# Interface mutations in a nanobody designed against toxin RelG

The target is RelG, a bacterial toxin. The nanobody (VHH) is modelled at a site formed by RelG's N-terminal strand and the neighbouring helices.

Target sequence: MAWRAELSPRALKQLSKLDKPTARRIIDYLRETASGEDPRSRGKGLTGNLAGLWRYRVGNYRIIASIEDDELLILAINIDHRSRIYR

Starting nanobody: EVQLVESGGGLVQPGGSLTLSCAASGSTFSTGTMAWYRQAPGKKRELVAGIDDYGNTYYMDSVKGRFTISRDNAKNSVYLQMNSLRAEDTAVYYCTAKRSIYGVLIGPRYWGQGTLVTVSS

This is the structural model for those sequences.
Amino acid sequence: MAWRAELSPRALKQLSKLDKPTARRIIDYLRETASGEDPRSRGKGLTGNLAGLWRYRVGNYRIIASIEDDELLILAINIDHRSRIYR
Amino acid sequence: EVQLVESGGGLVQPGGSLTLSCAASGSTFSTGTMAWYRQAPGKKRELVAGIDDYGNTYYMDSVKGRFTISRDNAKNSVYLQMNSLRAEDTAVYYCTAKRSIYGVLIGPRYWGQGTLVTVSS
């Protein structure tokens, strides 16, 4: 196993509020992303005040992660529903 | 709450071998992941090897082929067999554990007290 995935306490709490199938999809996505060779082959690098972080999407949910190369770790720090339309 | 106790550290010559052991106590250990970290003086703590609750293993590049991690869930223990030791392997080695769900780490990381490994002629 080259990379590992982890949920921060905040992300775990957010995940616990979701229905079980949705939570499982997000967990499976993170595990699958970590089992690949390059965690940055999916998702997109963030800019601005979130520069240095990475974003993945699973359905209508956005996962904000810190990719820690020294520890080969994908740390999910925020999971949020992005159904609202920004103005 | 998980308590981790390491043993097996000591002084060894380059090229030698050591086996580190870590015994865990606590109610949740059969579902968790376990890993060894090390920290040399003046250096950042680094992940050396890990084993998840599916039995999949991870090794940092510099130890691949020399170190083997294994676990015995019946004894709540994890082992690190270290072969072909080099001076740069000198460090305090820490046993750690985290819970996981479907292979994704969760919750706090539990740390042992550390066991010193010195590789010197």
């Amino acid at each position: 196993m080259a990379w590992r995935a982890e949920l921060s306490p905040r992300a775990l709490k957010q995940l616990s509020k979701l229905d079980k199938p949705t939570a499982r999809r997000i967990i499976d996505y993170l595990r699958e992303t970590a089992s690949g060779e390059d965690p940055r082959s999916r998702g997109k690098g963030l800019t601005g005040n979130l520069a240095g972080l990475w974003r993945y999407r699973v359905g209508n949910y956005r996962i904000i992660a810190s990719i820690e190369d020294d520890e080969l770790l994908i740390l999910a720090i925020n999971i949020d529903h992005r159904s609202r339309i920004y103005r | 709450e998980v308590q981790l106790v390491e043993s097996g550290g000591g002084l060894v010559q380059p090229g030698g071998s050591l086996t580190l052991s870590c015994a865990a106590s606590g109610s949740t250990f059969s579902t968790g992941t376990m890993a060894w970290y090390r920290q040399a003086p003046g250096k950042k703590r680094e992940l050396v090897a890990g084993i998840d609750d599916y039995g999949n293993t991870y090794y940092m590049d510099s130890v691949k082929g020399r170190f083997t991690i294994s676990r015995d869930n019946a004894k709540n223990s994890v082992y690190l067999q270290m072969n072909s030791l080099r001076a740069e392997d000198t460090a305090v080695y820490y046993c750690t554990a985290k819970r996981s769900i479907y292979g994704v780490l969760i919750g706090p990381r539990y740390w042992g007290q550390g066991t010193l490994v010195t590789v010197s002629s």

Numbering is sequential along each chain and follows no antibody scheme. All structures and effects on binding are computed, not measured.

In the starting design, the backbone of CDR3 residue L105 hydrogen-bonds to RelG A5 and L7, much as paired β-strands do. Beside it, nanobody V104 lies between the target's strand (A5, E6, L7) and helix (I27, R31), while nanobody K98 forms a salt bridge with RelG E6. All mutations are in the nanobody, and each mutant is compared with the template, the best design up to that point.

## 1. I101L/L105F

With I101L/L105F, computed binding goes down. In the template, these CDR3 side chains rest against RelG I27 and E6, respectively. The mutant cannot be placed reliably on the target. Both replacements remain hydrophobic, so altered shape may be responsible, but neither mutation is tested alone.

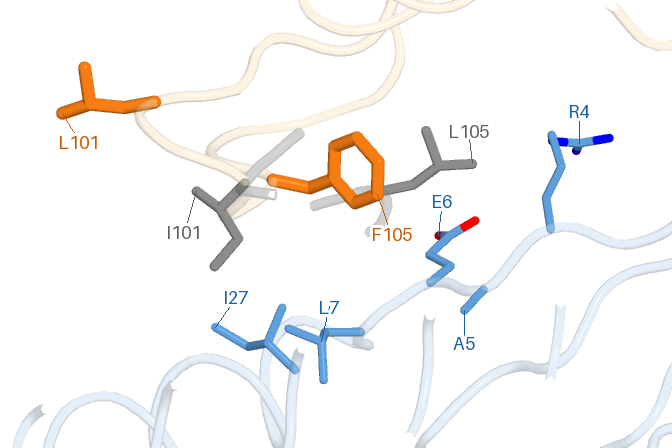
I101L/L105F overlaid on the template's pose near RelG R4 to L7 and I27, with old side chains gray, new ones orange and target residues blue. In every panel, a dashed line is a polar contact in that particular model; some don't hold up in repeat predictions, and the text doesn't count them.

## 2. Y102G

Y102G gives a better predicted binder and becomes the template. The CDR3 tyrosine lies against RelG R24 and I27. Glycine gives up those contacts but keeps the backbone hydrogen bond to RelG R31, and elsewhere nanobody Y58 loses contact with RelG M1. Lost contacts do not explain a gain, though glycine's flexibility may let the loop settle with less strain.

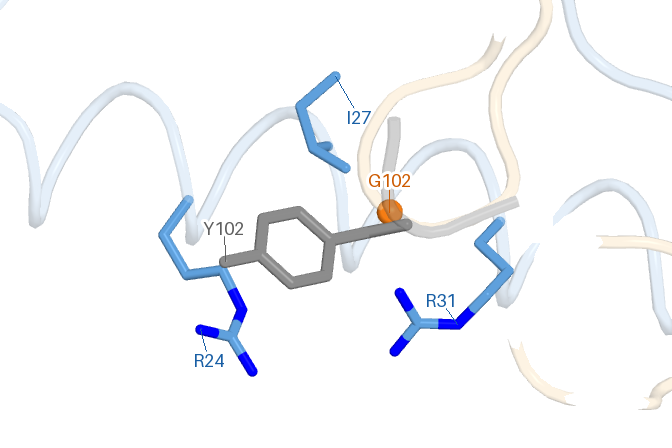
Y102G beside RelG R24, I27 and R31.

## 3. Y54I/G103R

Predicted affinity falls sharply with Y54I/G103R. In the template, CDR2 residue Y54 only grazes RelG R31, and CDR3 residue G103 makes marginal contact with RelG A5 and R31. No dependable complex is obtained for the mutant. Arginine may crowd the loop and repel the target's R31, although its effect cannot be separated from that of Y54I.

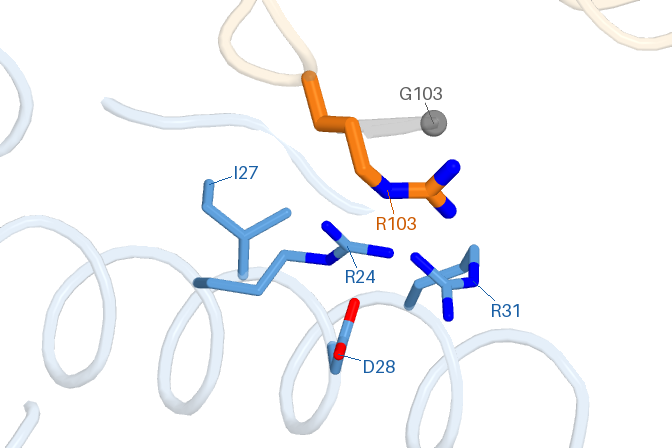
G103R overlaid on the template's pose, with RelG R24, I27, D28 and R31.

## 4. Y54D/L105N

The Y54D/L105N mutant is a much poorer predicted binder. The template's L105 side chain lies across RelG R4 and E6, and a short, polar asparagine probably covers their aliphatic portions less well. Aspartate at nanobody position 54 could in principle attract RelG R31, but the mutant's placement is too uncertain to show this.

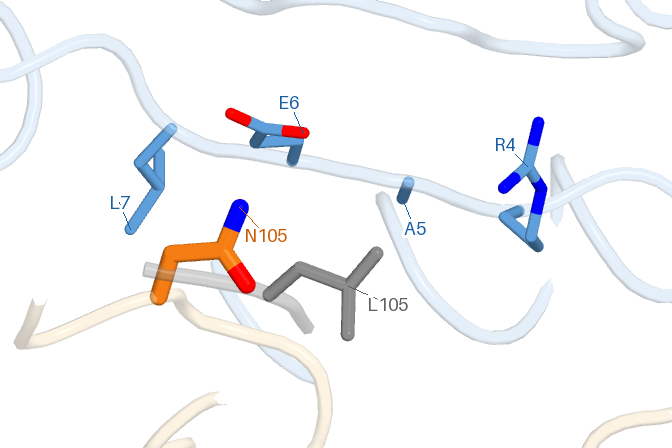
L105N superimposed on the template's pose beside RelG R4, A5, E6 and L7.

## 5. I101V/G102Y

For I101V/G102Y, computed binding goes down steeply, and no reliable pose emerges. Valine shortens the side chain that meets RelG I27, while tyrosine reverses the favorable change at nanobody position 102. The starting design accommodates that tyrosine, so the loss of a defined pose may reflect I101V or the combination.

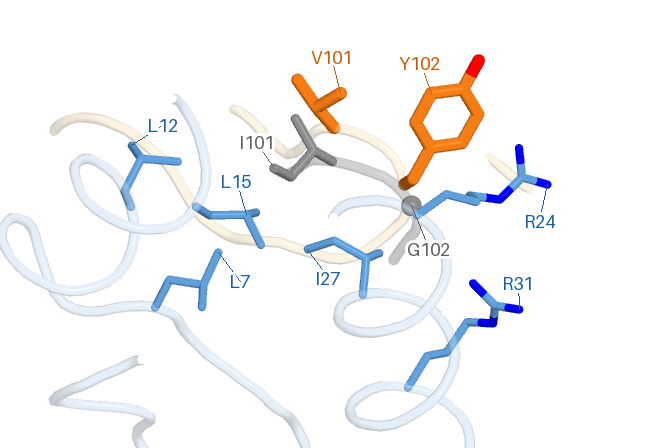
I101V/G102Y overlaid on the template's pose, with RelG L7, L12, L15, R24, I27 and R31.

## 6. G102K/V104A

G102K/V104A causes a large fall in predicted affinity. The template's V104 touches both the strand and the helix of RelG, and alanine would probably leave that space underfilled. Lysine also brings positive charge to a position whose backbone bonds to RelG R31. Either could account for the lack of a well-defined complex.

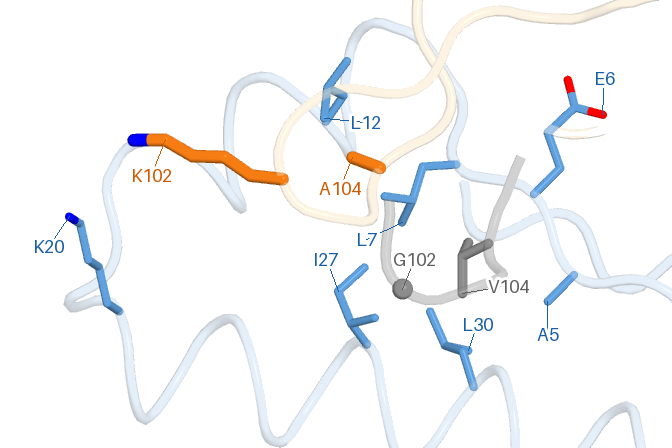
G102K/V104A placed on the template's pose near RelG A5 to L7, K20, I27 and L30.

## 7. K98H

K98H yields a poorer predicted binder. Histidine at this CDR3 position still contacts RelG E6, but the salt bridge is gone. Because histidine is shorter than lysine and mostly uncharged at neutral pH, this single mutation suggests that the charge pairing matters beyond simple contact.

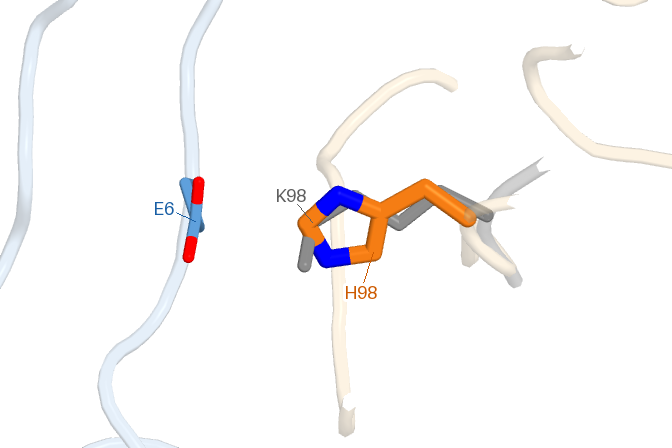
K98H next to RelG E6.

## 8. G32Y/Y54L

Predicted affinity rises with G32Y/Y54L, and both mutations are carried forward. Nanobody L54 sits against RelG R31, which the tyrosine only brushed, perhaps because leucine fits the arginine's aliphatic stem better. Position 32, in CDR1, has no persistent target contact before or after, although an indirect contribution is possible. Elsewhere, framework residue D61 gains a hydrogen bond to the backbone of RelG M1, and nanobody I101 loses contact with RelG I27.

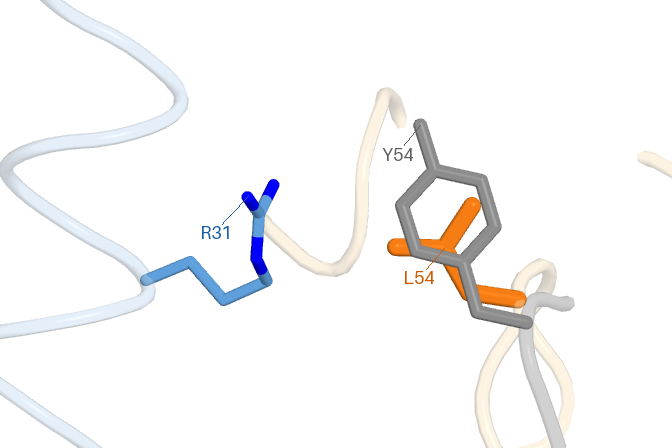
Y54L next to RelG R31.

## 9. G102L/V104L

With G102L/V104L, computed binding goes down markedly, leaving the nanobody's position uncertain. Leucine is longer than valine and branches differently, so it may not fit where V104 sits among RelG L7, I27 and R31. The accompanying loss of glycine could also restrict the loop where it bonds to R31.

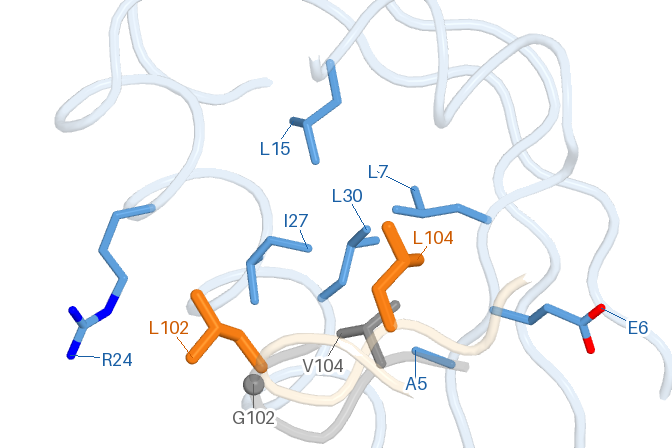
G102L/V104L overlaid on the template's pose near RelG A5 to L7, R24, I27 and L30.

## 10. L54E/I106V

The L54E/I106V mutant is a poorer predicted binder. Nanobody E54 replaces leucine's packing against RelG R31 with a salt bridge. In CDR3, V106 still reaches RelG L7 and L12, and I101 regains contact with RelG I27. These contacts do not readily explain the decline. The salt bridge may not repay the cost of desolvating its charges, or valine may fill the hydrophobic patch less completely.

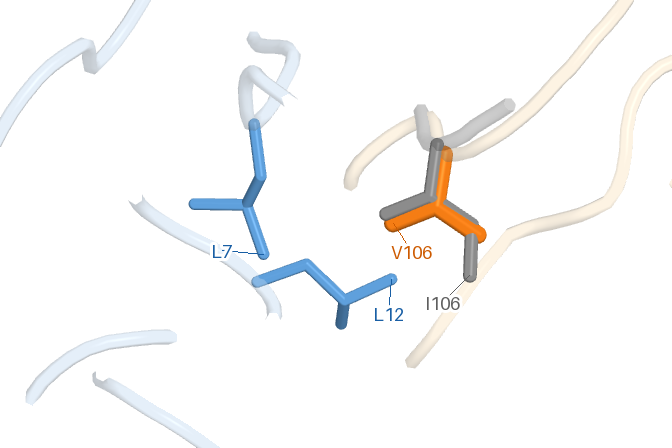
I106V beside RelG L7 and L12.

## 11. L54F/G103D

Predicted affinity falls steeply for L54F/G103D, which has no trustworthy pose. Phenylalanine returns a ring to the position where leucine meets RelG R31. Aspartate replaces a glycine close to RelG A5 and R31, and although its charge could suit the arginine, the loop may lack room for a side chain there. The individual effects are unresolved.

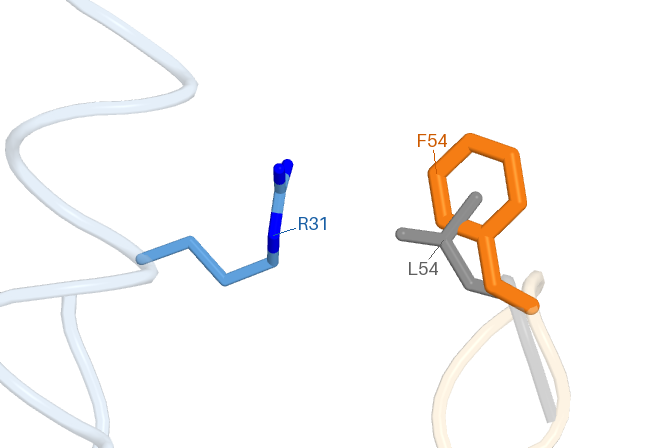
L54F superimposed on the template's pose beside RelG R31.

## 12. K98Y/G102R

K98Y/G102R produces a far poorer predicted binder, with no reliably modelled interface. Tyrosine cannot keep lysine's salt bridge to RelG E6, a loss that also accompanies the decline with K98H. Arginine may add to the penalty by bringing bulk and like charge near RelG R31.

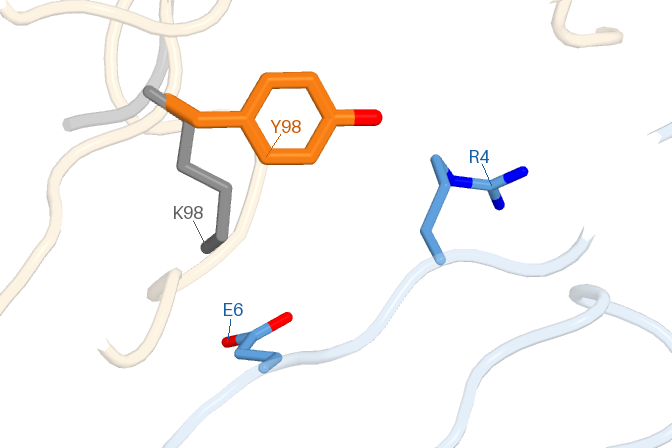
K98Y overlaid on the template's pose, with RelG R4 and E6.

## 13. Y58W

Y58W leaves computed binding essentially unchanged, and the template keeps its tyrosine. This CDR2 residue contacts RelG R4, and the larger tryptophan also reaches RelG A2. However, nanobody L47 and L105 lose their contacts with R4, so the gain and the losses may cancel.

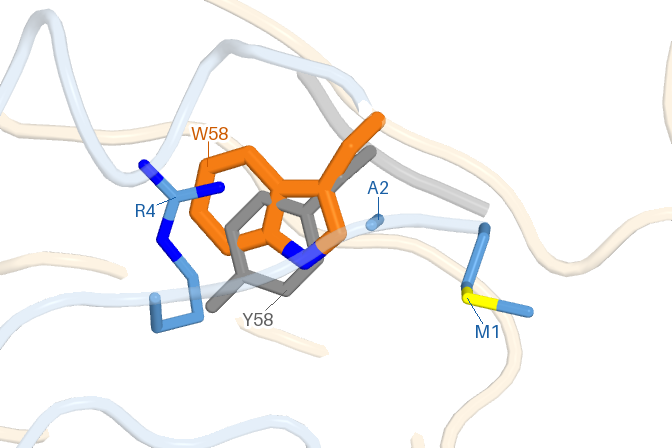
Y58W beside RelG M1, A2 and R4.

## 14. L105D

With L105D alone, predicted affinity falls sharply. The template's leucine covers RelG R4 and E6 while its backbone pairs with the target strand, whereas the mutant has no dependable binding geometry. Aspartate offers little nonpolar surface and may be repelled by E6, apparently outweighing any attraction to R4.

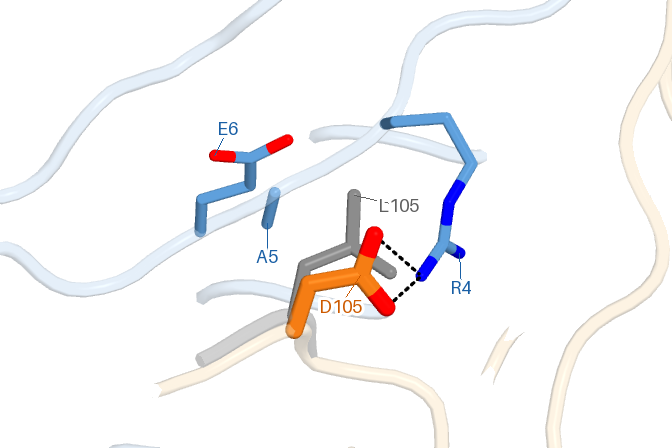
L105D beside RelG R4, A5 and E6.

## 15. L105P/R109F

Computed binding goes down greatly with L105P/R109F, and the complex is no longer well defined. Proline lacks an amide hydrogen and constrains the backbone, so it would be expected to disrupt the pairing of L105 with RelG A5 and L7. CDR3 residue R109 has no stable target contact in the template, making proline the likelier, though unproven, cause.

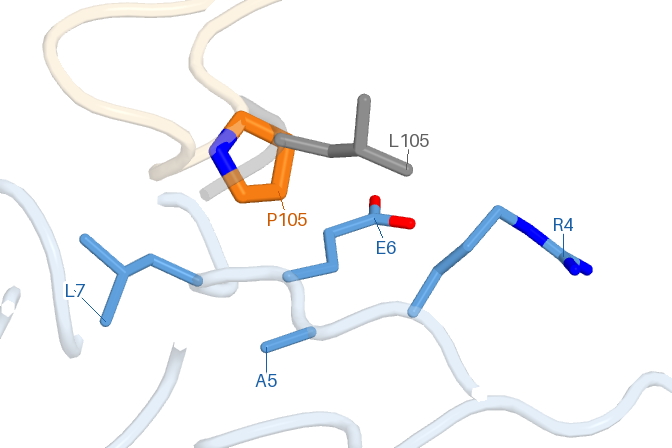
L105P placed on the template's pose beside RelG R4, A5, E6 and L7.

## 16. Y59F/L105Y

With Y59F/L105Y, computed binding goes up, and this mutant becomes the template. Nanobody Y105 preserves leucine's contacts with RelG R4 and E6 and the backbone bonds to A5 and L7. In CDR2, residue 59 shifts its glancing contact from RelG M1 to A2. The backbone of nanobody G103 gains a hydrogen bond to R4, while nanobody L47 loses contact with R4 and K98 loses its packing against E6 but keeps the salt bridge.

Tyrosine's broad ring and polar tip may suit these long, charged target side chains. A ring is no guarantee, given the decline with I101L/L105F, and neither aromatic substitution is tested alone.

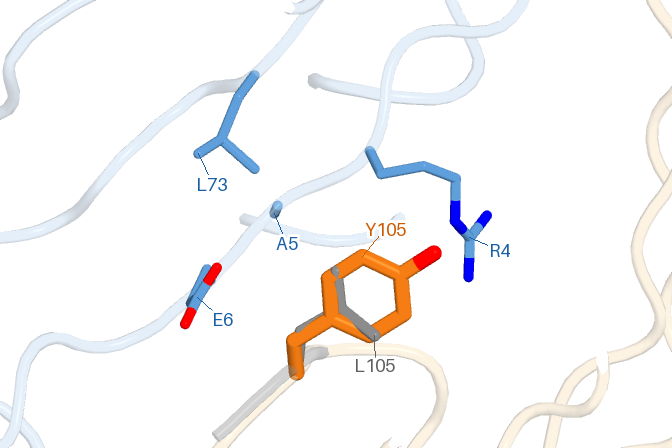
L105Y with RelG R4, A5, E6 and L73.

## 17. L54Y/G103R

The L54Y/G103R mutant is a much poorer predicted binder and cannot be positioned with confidence. It exchanges the leucine against RelG R31 for a tyrosine that earlier made only slight contact, and replaces the glycine whose backbone now bonds to RelG R4. Every mutant that replaces G103 fares badly, suggesting a need for glycine, but each also alters position 54.

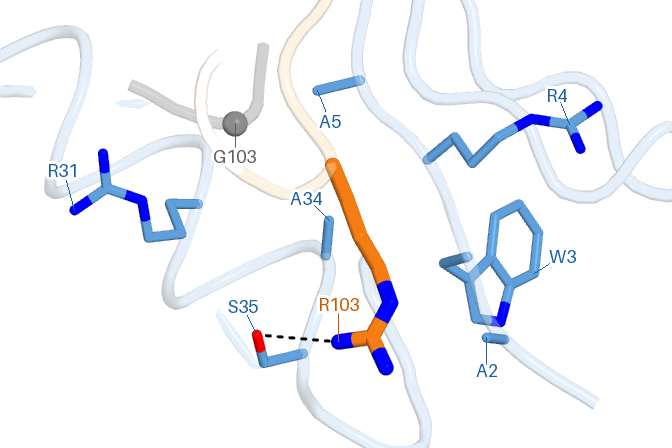
G103R among RelG A2 to A5, R31, A34 and S35.

## 18. Y105L/I106Y

Predicted affinity falls with Y105L/I106Y. Leucine maintains the strand pairing, but nanobody Y106 touches only RelG L12, where isoleucine also reached L7. Nanobody G103 loses its hydrogen bond to RelG R4, while nanobody L47 and K98 regain packing against RelG R4 and E6, respectively. This reversal suggests that the G103 bond depends on Y105. Its loss, a poor fit of Y106, or both may underlie the decline.

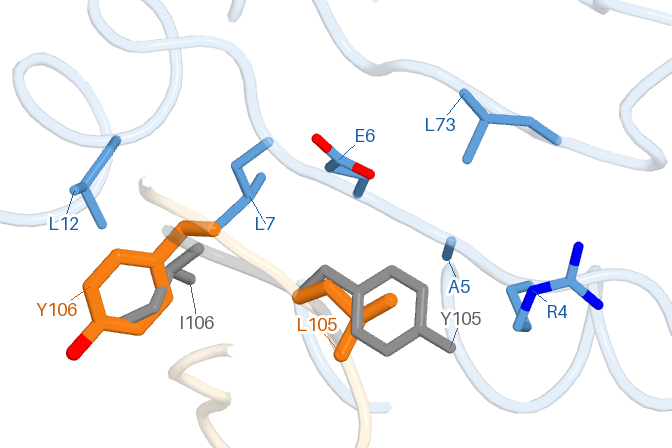
Y105L/I106Y with RelG R4 to L7, L12 and L73.

## The best design and what the predictions favor

The best design is mutant 16, which differs from the start by G32Y/Y54L/Y59F/Y102G/L105Y. It is a far better predicted binder than the starting nanobody, and its interface is modelled with confidence.

Final nanobody: EVQLVESGGGLVQPGGSLTLSCAASGSTFSTYTMAWYRQAPGKKRELVAGIDDLGNTYFMDSVKGRFTISRDNAKNSVYLQMNSLRAEDTAVYYCTAKRSIGGVYIGPRYWGQGTLVTVSS

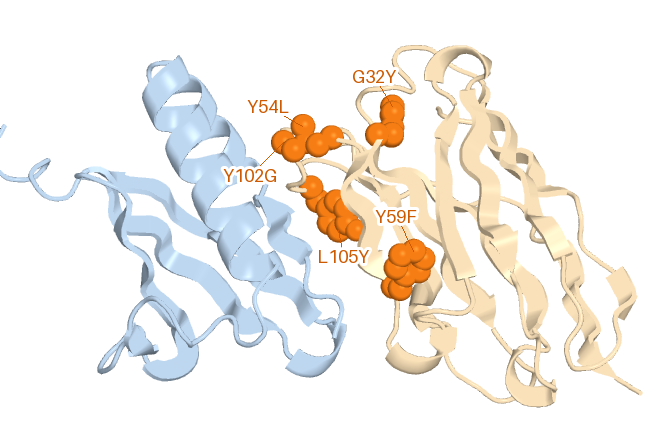
The final complex, with RelG pale blue, the nanobody pale orange and side chains that differ from the start as orange spheres.

The predictions favor a CDR3 that pairs with the RelG strand through the backbone of position 105 and covers RelG R4 and E6 with a sizeable side chain, tyrosine in the best design. Branched aliphatic residues supply the surrounding packing: V104 between strand and helix, I106 against RelG L7 and L12, and I101, which meets RelG I27 in the final model. Glycine is favored at 102 and probably at 103, where the backbone bonds to RelG R31 and R4, respectively. Lysine at 98 complements RelG E6.

Outside CDR3, the favored design sets L54 against RelG R31 and Y58 against RelG A2 and R4. Its D52 forms a salt bridge with RelG R4, and its D61 bonds to the backbone of RelG M1.

The clearest changes to avoid are aspartate at 105 and loss of the positive charge at 98. Paired mutations also argue, less directly, against proline or asparagine at 105, resizing V104 or I106, and bulky or charged residues at 102 and 103.